# An antibody Fv against a Shinella phage tail assembly protein

The target, a phage tail assembly protein from Shinella or possibly one domain of it, reads: MTTISLSKPISNGAKTVSSLTWRTIKLGDYPVILTACSSLAQGQLGAFSEDLLNLLAHFSGLPRSAVDEIDEVDGQPVLDSLADHLAAHMAKLKN

The starting antibody Fv reads: VH: EVQLQQSGPELVKPGASVKISCKASGYKSSFGIDHWVKQSHGKSLEWVGYTFALGPLTGYNQKFKSKATLTLDNSSRTAYMELRSLTSEDSAVYYCVRISFTPDGFLLIYWGQGTTLTVSS VL: DIKMTQSPSSMYASLGERVTITCKASQGISYFLSWFQQKPGKSPKTLIYRADKLEDGVPSRFSGSGSGQDYSLTISSLEYEDMGIYYCLQNFVLPLTFGAGTKLELK

Predicted structure:
């Protein structure tokens, strides 16, 4: 499990969220990943950027409405943390 | 502080091949798209293609499909562009360009220092 | 492919002058436009991303505006270090496409 702290906490309903924890990758997670890959393969970078937000919601377990509230200051660190999480599973096969 | 370090300048003869590298440092993630761009003799820039670690995916500008081969070694965070069957028209500065993503779209564009390729008879 | 038409191709301007450079896309690009500067012998330096967002470390005299197909870069008061070539880049769809550049020279 990988966790990233938010500099500016967000709300999910009545709950305050100050960190995100990524789900482990399972077979059922592949459709959301493949959607993003398909947008990029088709050269649709606008759609690809939207797909990344959906990927973020999927792996954080938050609704999209909460993800949309992530402050600009946290945007890049959060996406980098998710990308590292996804990449780490591929990398451990090489050890 | 993301940095892209490209391999050094190349002077080659027509008909040869060359492989240019671009090593990324200063960040951990691979959600960025690694692009290659050609700049000929003070002219406008042309997009060659990209590599992307997840998938993995590679895409090409139609103009460069028969000229370039793009690969990515994600473990070393190094992208490669091989140019083959070189002619004087391939003489240019080649840049690797990484575009990182943010929730509001593409945010950060990082440029390598450039690799000068001279194809000389 | 999205064609980026950049104007002017070159210009002379005086110190302190307000300078505006434009790019027109052949279709809407939804603010997926960046501006960058290139000085002789140097790699490009990004100034503006997503049409109007100033990159960290770029002086506040630079600003971007526009929507849909029409975008502009403005330098509110030209300084000596602003000489160079300016380009726009759309990153809405592949292939990435660039303006032809605007060479900015001191009058």
């Amino acid at each position: 499990m990988t966790t990233i702290s938010l500099s500016k906490p967000i709300s999910n309903g009545a709950k305050t969220v100050s960190s995100l924890t990524w789900r482990t990758i399972k077979l059922g997670d592949y459709p959301v990943i493949l959607t993003a890959c398909s947008s990029l393969a088709q050269g649709q970078l606008g759609a690809f950027s939207e797909d990344l937000l959906n990927l973020l919601a999927h792996f954080s377990g938050l609704p999209r409405s909460a993800v949309d509230e992530i402050d600009e200051v946290d945007g890049q660190p959060v996406l980098d943390s998710l990308a590292d999480h996804l990449a780490a599973h591929m990398a451990k096969l090489k050890n | 502080e993301v940095q892209l370090q490209q391999s050094g300048p190349e002077l080659v003869k027509p008909g040869a091949s060359v492989k240019i590298s671009c090593k990324a440092s200063g960040y951990k993630s691979s959600f960025g798209i690694d692009h290659w761009v050609k700049q000929s003799h003070g002219k406008s820039l042309e997009w060659v293609g990209y590599t992307f670690a997840l998938g993995p995916l590679t895409g090409y500008n139609q103009k460069f499909k028969s000229k370039a081969t793009l690969t990515l070694d994600n473990s070393s965070r190094t992208a490669y562009m091989e140019l083959r069957s070189l002619t004087s028209e391939d003489s240019a500065v080649y840049y690797c360009v990484r575009i990182s993503f943010t929730p509001d779209g593409f945010l950060l564009i990082y440029w390598g220092q450039g690799t000068t390729l001279t194809v000389s008879s | 492919d999205i064609k980026m038409t950049q104007s002017p191709s070159s210009m002379y301007a005086s110190l302190g002058e307000r300078v505006t450079i434009t790019c027109k896309a052949s279709q809407g690009i939804s603010y997926f436009l960046s501006w960058f500067q290139q000085k002789p012998g140097k790699s490009p330096k990004t100034l503006i991303y997503r049409a109007d967002k100033l990159e960290d470390g770029v002086p506040s005299r630079f600003s971007g505006s526009g929507s849909g197909q029409d975008y502009s870069l403005t330098i509110s008061s030209l300084e000596y270090e602003d000489m160079g070539i300016y380009y726009c880049l759309q990153n809405f769809v592949l292939p990435l496409t660039f303006g032809a550049g605007t060479k900015l020279e001191l009058k």

The site is largely helical. It offers hydrophobic side chains such as L40, L45, F48, L52 and L79, a short loop at G43 and Q44, and the acidic E72, D80 and D84. Binder residues always carry VH or VL, so a bare residue belongs to the target. Numbering is sequential along each chain and follows no antibody scheme.

Every structure and outcome here is a prediction of the interface, untested by experiment. In each round, a script makes one or more replacements in the best design so far, which we call the parent.

## The CDR3 loops and their neighbours

We begin with VL L94P, and the predicted effect is strongly negative. In the parent, this CDR-L3 leucine rests against G43 and L45 and forms a backbone hydrogen bond with G43. Proline has no amide hydrogen to donate and restricts the backbone, so it may disrupt that pairing. The variant has no reliable pose, which leaves this an inference.

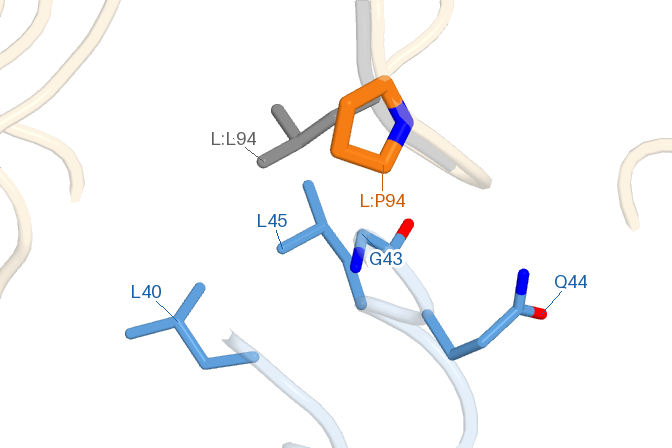
VL L94P is laid onto the parent's pose near L40, G43, Q44 and L45, with the old side chain gray, the new one orange and target residues blue. Each close-up shows one of several predicted models, with close polar atoms joined by dashes; some don't hold up in repeat predictions, and the text doesn't count them.

Round two, VH S100T, ranks level with the parent. The CDR-H3 serine only grazes Q76, whereas threonine hydrogen-bonds to it, and VH L54 picks up A87. A new hydrogen bond need not pay, perhaps because these groups could bond to water instead. We keep the serine.

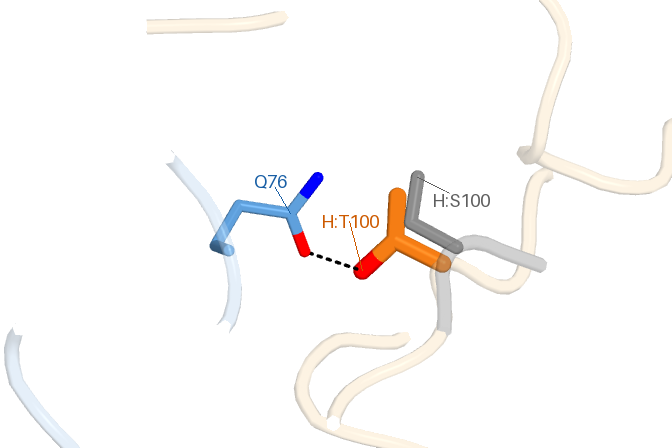
VH S100T is shown beside Q76.

Next comes VH F106E, which underperforms in silico. The CDR-H3 phenylalanine lies against L45, while glutamate finds no lasting partner. VH P103 gains L56, but giving up hydrophobic cover on L45 probably costs more.

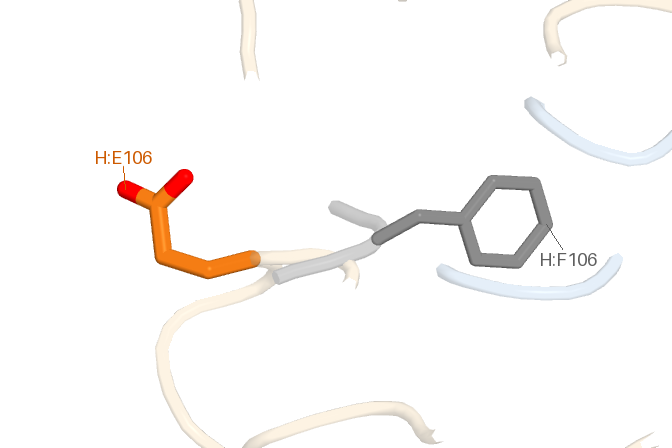
VH F106E is shown with the parent laid onto the new pose and no target residue near enough to draw.

With VH K28H, in CDR-H1, the ranking hardly moves. Lysine brushes D84 and histidine brushes D80, so neither engages firmly. VH Y27 gains Q76 and P77, VH P103 gains L56, and VH F31 loses L55, all for no net benefit.

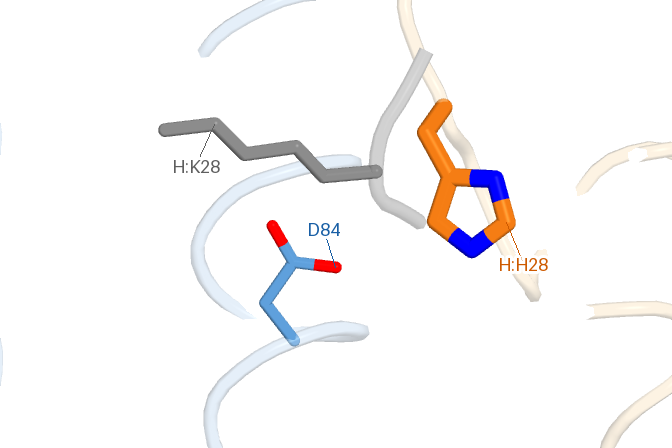
VH K28H is shown near D84.

VH L57F is likewise neutral. This CDR-H2 leucine contacts C37, L40 and A41, and the ring keeps C37 and L40. VH L54 gains A83 and A87, while VH F31 loses L55 and VH I33 loses L40. The extra bulk seems only to redistribute packing, so we still have our starting design.

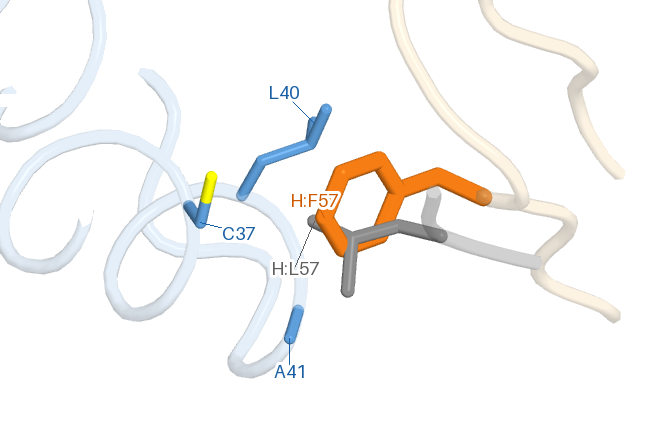
VH L57F is shown against C37, L40 and A41.

## CDR-H1 and the surface around L40 and L45

Round six combines VH S29P with VL L94F/L96M, and it ranks lower. Proline gives up the serine's hydrogen bond to D80, although VH S30 now leans on that residue. VL F94 keeps the leucine's contacts and adds L40, and VL position 96 skims L45 with either side chain. This round alone cannot say which replacement is responsible.

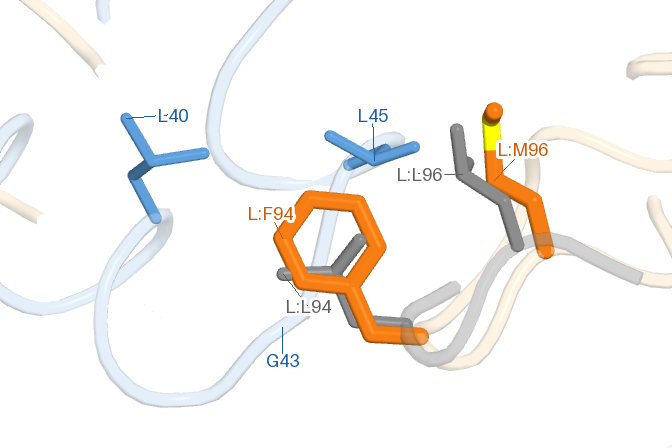
VL L94F/L96M is shown with L40, G43 and L45.

Round seven tries VH S29P/F106G/L107M, which outperforms the parent in silico and takes its place. Proline again trades the D80 hydrogen bond for glancing contact with D80, A83 and D84. VH L54 gains A87.

In CDR-H3, glycine gives up L45, but methionine settles against it from a position where leucine had no stable contact. Compare VH F106E, where nothing stepped in. Perhaps glycine lets the loop adjust so that the flexible methionine can cover L45. We carry all three forward without crediting any one alone.

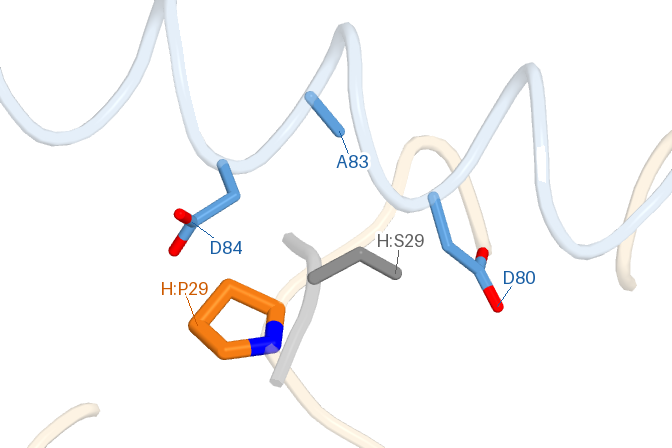
VH S29P is shown near D80, A83 and D84.

For VH S30N/F31Y/S100L, the predicted effect is negative. Asparagine adds a hydrogen bond to D84, and leucine, like serine, only grazes Q76. The conspicuous change is at VH position 31. Phenylalanine nestles among L52, L55, L79, L82, A83 and L86, whereas tyrosine shifts toward Q76, L79 and D80.

Its hydroxyl may be unwelcome in that nonpolar pocket, though the replacement is not tested alone. Packing on A41 and from VH P103 to L79 also goes, as does a salt bridge from VL K53 to E72.

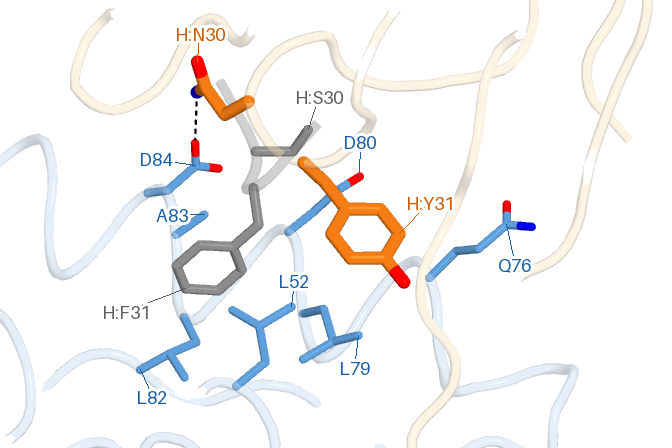
VH S30N/F31Y is shown with L52, Q76, L79, D80, L82, A83 and D84.

Round nine, VH Y50I, ranks far lower. The CDR-H2 tyrosine presses on L40, which isoleucine scarcely reaches. Losses spread: VH F31 leaves L55, VH L57 leaves C37 and VH P103 leaves L79. The ring may both cover L40 and support the surrounding loops.

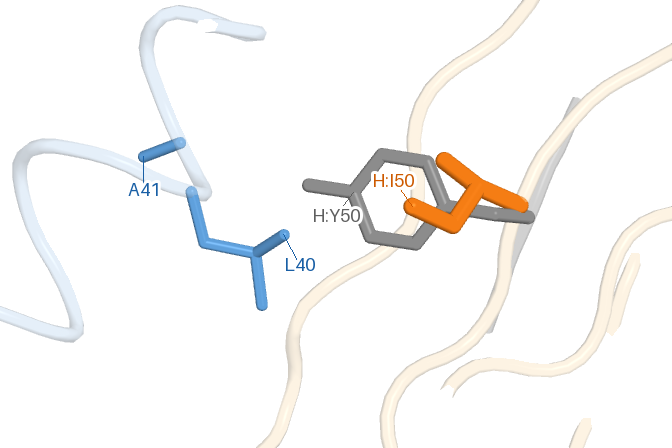
VH Y50I is shown beside L40 and A41.

Now VL L94F appears alone, and it underperforms in silico. As in round six, it retains the G43 backbone bond and the packing on G43 and L45, and adds L40. VH P103 loses L79, but that also happens in some neutral rounds, so the contacts do not explain the result well. This replacement may account for some of round six's decline.

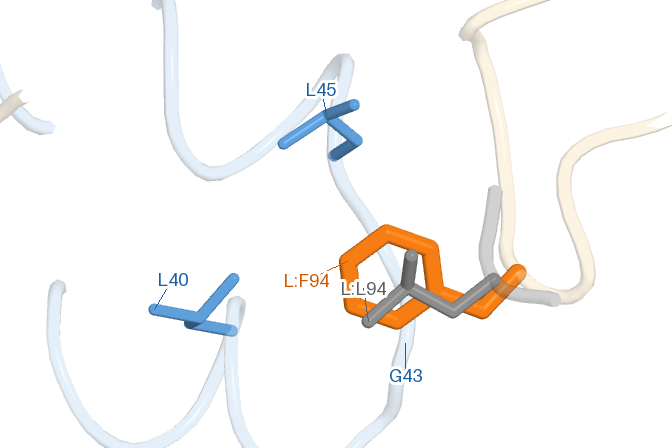
VL L94F is shown with L40, G43 and L45.

## The rim near G46 and E72

VL F32L leaves the ranking essentially unchanged. The CDR-L1 ring lies over G46 and S49, while leucine just brushes G46. VH P29 gains A87, and E72 exchanges its salt bridge with VL K53 for a hydrogen bond with VL Y49. The ring appears dispensable, but we gain nothing by removing it.

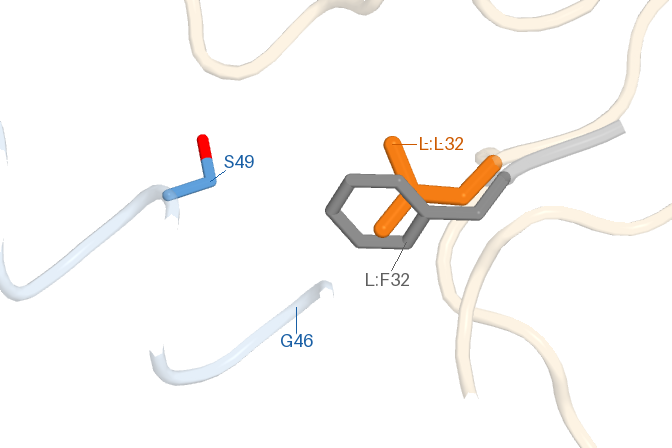
VL F32L is shown near G46 and S49.

Round twelve, VH L108R, also ties with the parent. This CDR-H3 leucine is at the fringe of Q76. Arginine might complement E72, yet it makes only passing contact. E72 again switches from VL K53 to VL Y49, and VH P103 loses L79.

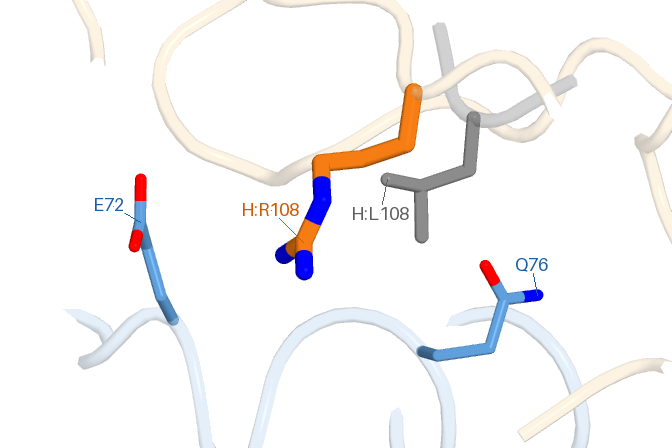
VH L108R is shown with E72 and Q76.

At the same position, VH L108Q has no appreciable predicted effect. Glutamine makes no lasting contact, VH P29 gains A87, and the VL K53 salt bridge goes. Nonpolar, charged and polar side chains fare alike here, suggesting that the position contributes little. The leucine stays.

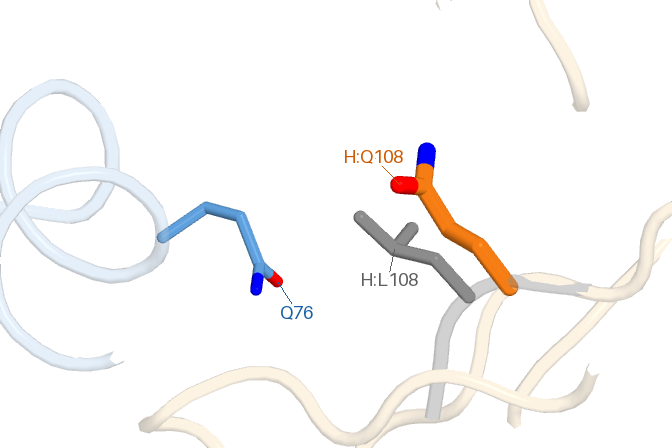
VH L108Q is shown near Q76.

## The faces around F48, L79 and L40

VH F101I together with VL F92T/V93H ranks lower. In CDR-H3, isoleucine retains S49 and L52 but loses the phenylalanine's contact with F48. In CDR-L3, threonine keeps the backbone bonds to L45 and G46 but stops packing on G46, while histidine meets Q44 more closely than valine does.

Elsewhere, VH L57 loses A41, VH P103 loses L79, and E72 switches partners as before. Removing the aromatic rings is a plausible cause, but we cannot separate the replacements.

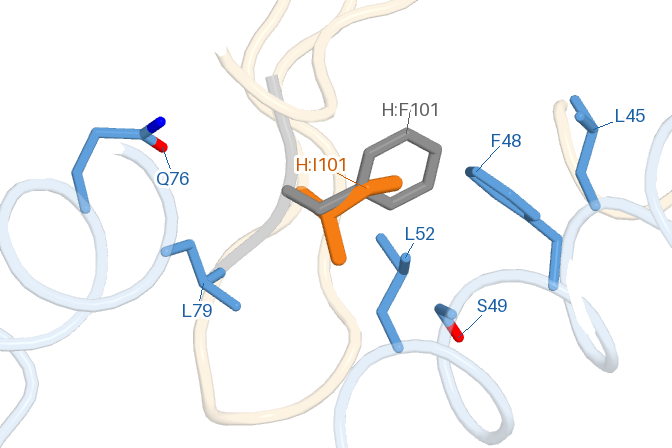
VH F101I is shown with L45, F48, S49, L52, Q76 and L79.

With VH P103E, the design holds its rank. The CDR-H3 proline sits on G75 and L79. Glutamate keeps G75, loses L79 and lies against E72, charge beside like charge. Meanwhile VH D104 is no longer close to E72, and the VH G105 backbone bonds to S49. These shifts may offset the repulsion and the loss of the L55 contact and VL K53 salt bridge. Proline remains in the parent.

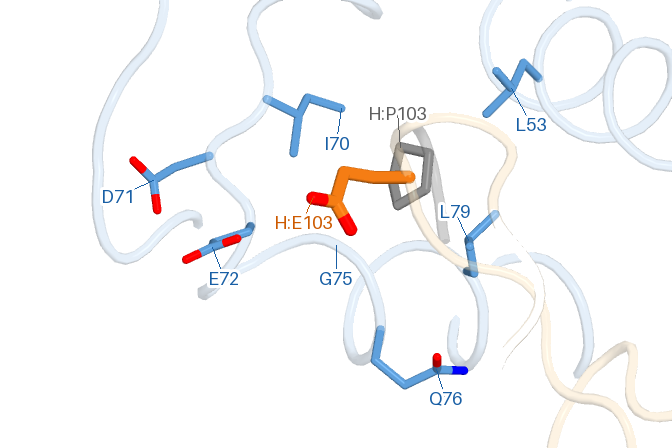
VH P103E is shown among L53, I70, D71, E72, G75, Q76 and L79.

Round sixteen is VH P103L, and the predicted effect is positive. Leucine keeps G75 and L79 and reaches L53 and I70. Backbone hydrogen bonds appear from VH L103 and VH D104 to E72, and from VH F101 to Q76. Contacts with L55 and from VL F32 to S49 lapse, along with the VL K53 salt bridge.

Glutamate also frees the backbone from proline's ring without improving the rank, so filling this nonpolar recess is probably important. This design becomes the parent.

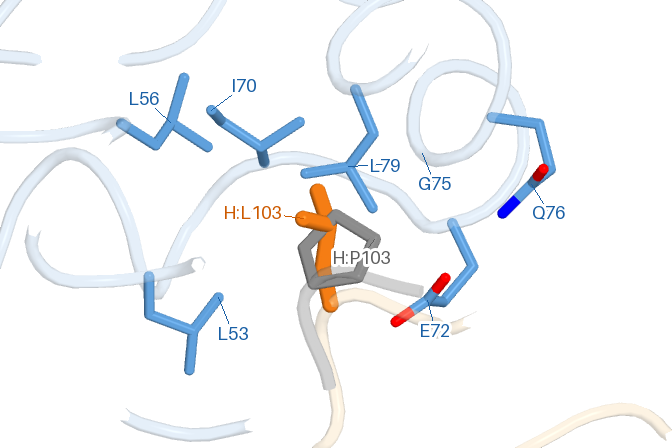
VH P103L is shown among L53, L56, I70, E72, G75, Q76 and L79.

VH Y50V underperforms by a wide margin in silico. Valine loses the tyrosine's hold on L40, and VH I33 comes away from L40 and F48, although VL F32 regains S49. As with isoleucine, a shorter, branched side chain seems unable to support the packing that the ring does.

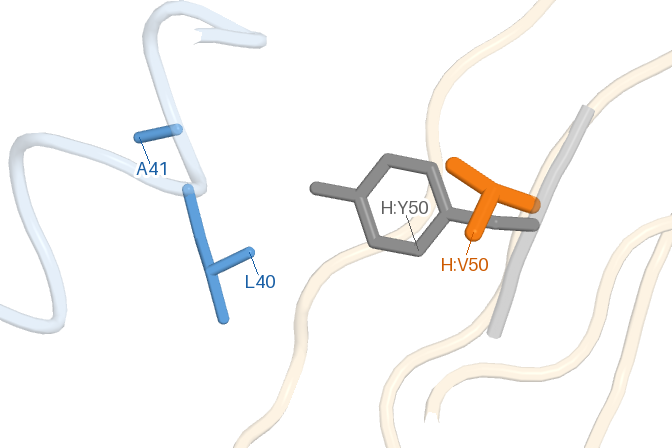
VH Y50V is shown beside L40 and A41.

## The whole interface

The best design is the one from round sixteen, carrying VH S29P/P103L/F106G/L107M. It ranks far higher than the start, and its interface is predicted with confidence.

Its sequence is: VH: EVQLQQSGPELVKPGASVKISCKASGYKPSFGIDHWVKQSHGKSLEWVGYTFALGPLTGYNQKFKSKATLTLDNSSRTAYMELRSLTSEDSAVYYCVRISFTLDGGMLIYWGQGTTLTVSS VL: DIKMTQSPSSMYASLGERVTITCKASQGISYFLSWFQQKPGKSPKTLIYRADKLEDGVPSRFSGSGSGQDYSLTISSLEYEDMGIYYCLQNFVLPLTFGAGTKLELK

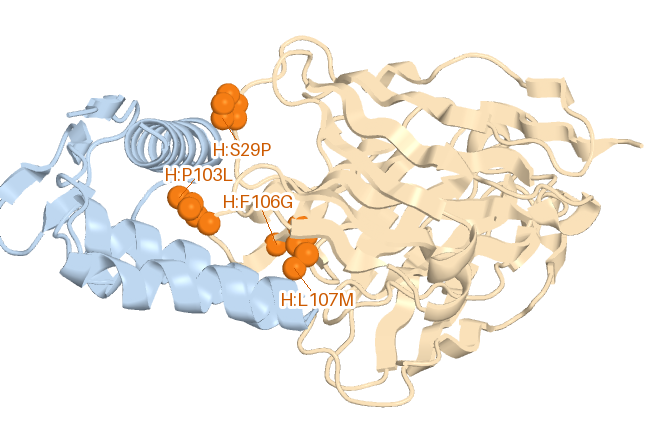
The final complex shows the target in pale blue, the binder in pale orange and the side chains that differ from the start as orange spheres.

The predictions favor broad hydrophobic coverage of this target. They most clearly prefer the tyrosine ring at VH position 50, against L40, and leucine at VH position 103, among L53, I70, G75 and L79. VH I33 and VH F52 also cover L40 and F48, though neither is varied. Combined replacements suggest keeping phenylalanine at VH position 31, in the pocket around L52 and L82, and at VH position 101, against F48.

Around L45, the models favor nonpolar cover, supplied here by VH M107 and VL L94, with CDR-L3 backbone bonds to G43, L45 and G46. Polar or charged replacements at the rim bring no predicted gain. The changes to avoid are short, branched side chains at VH position 50, proline or phenylalanine at VL position 94, and removing a hydrophobic contact from L45 with nothing to replace it.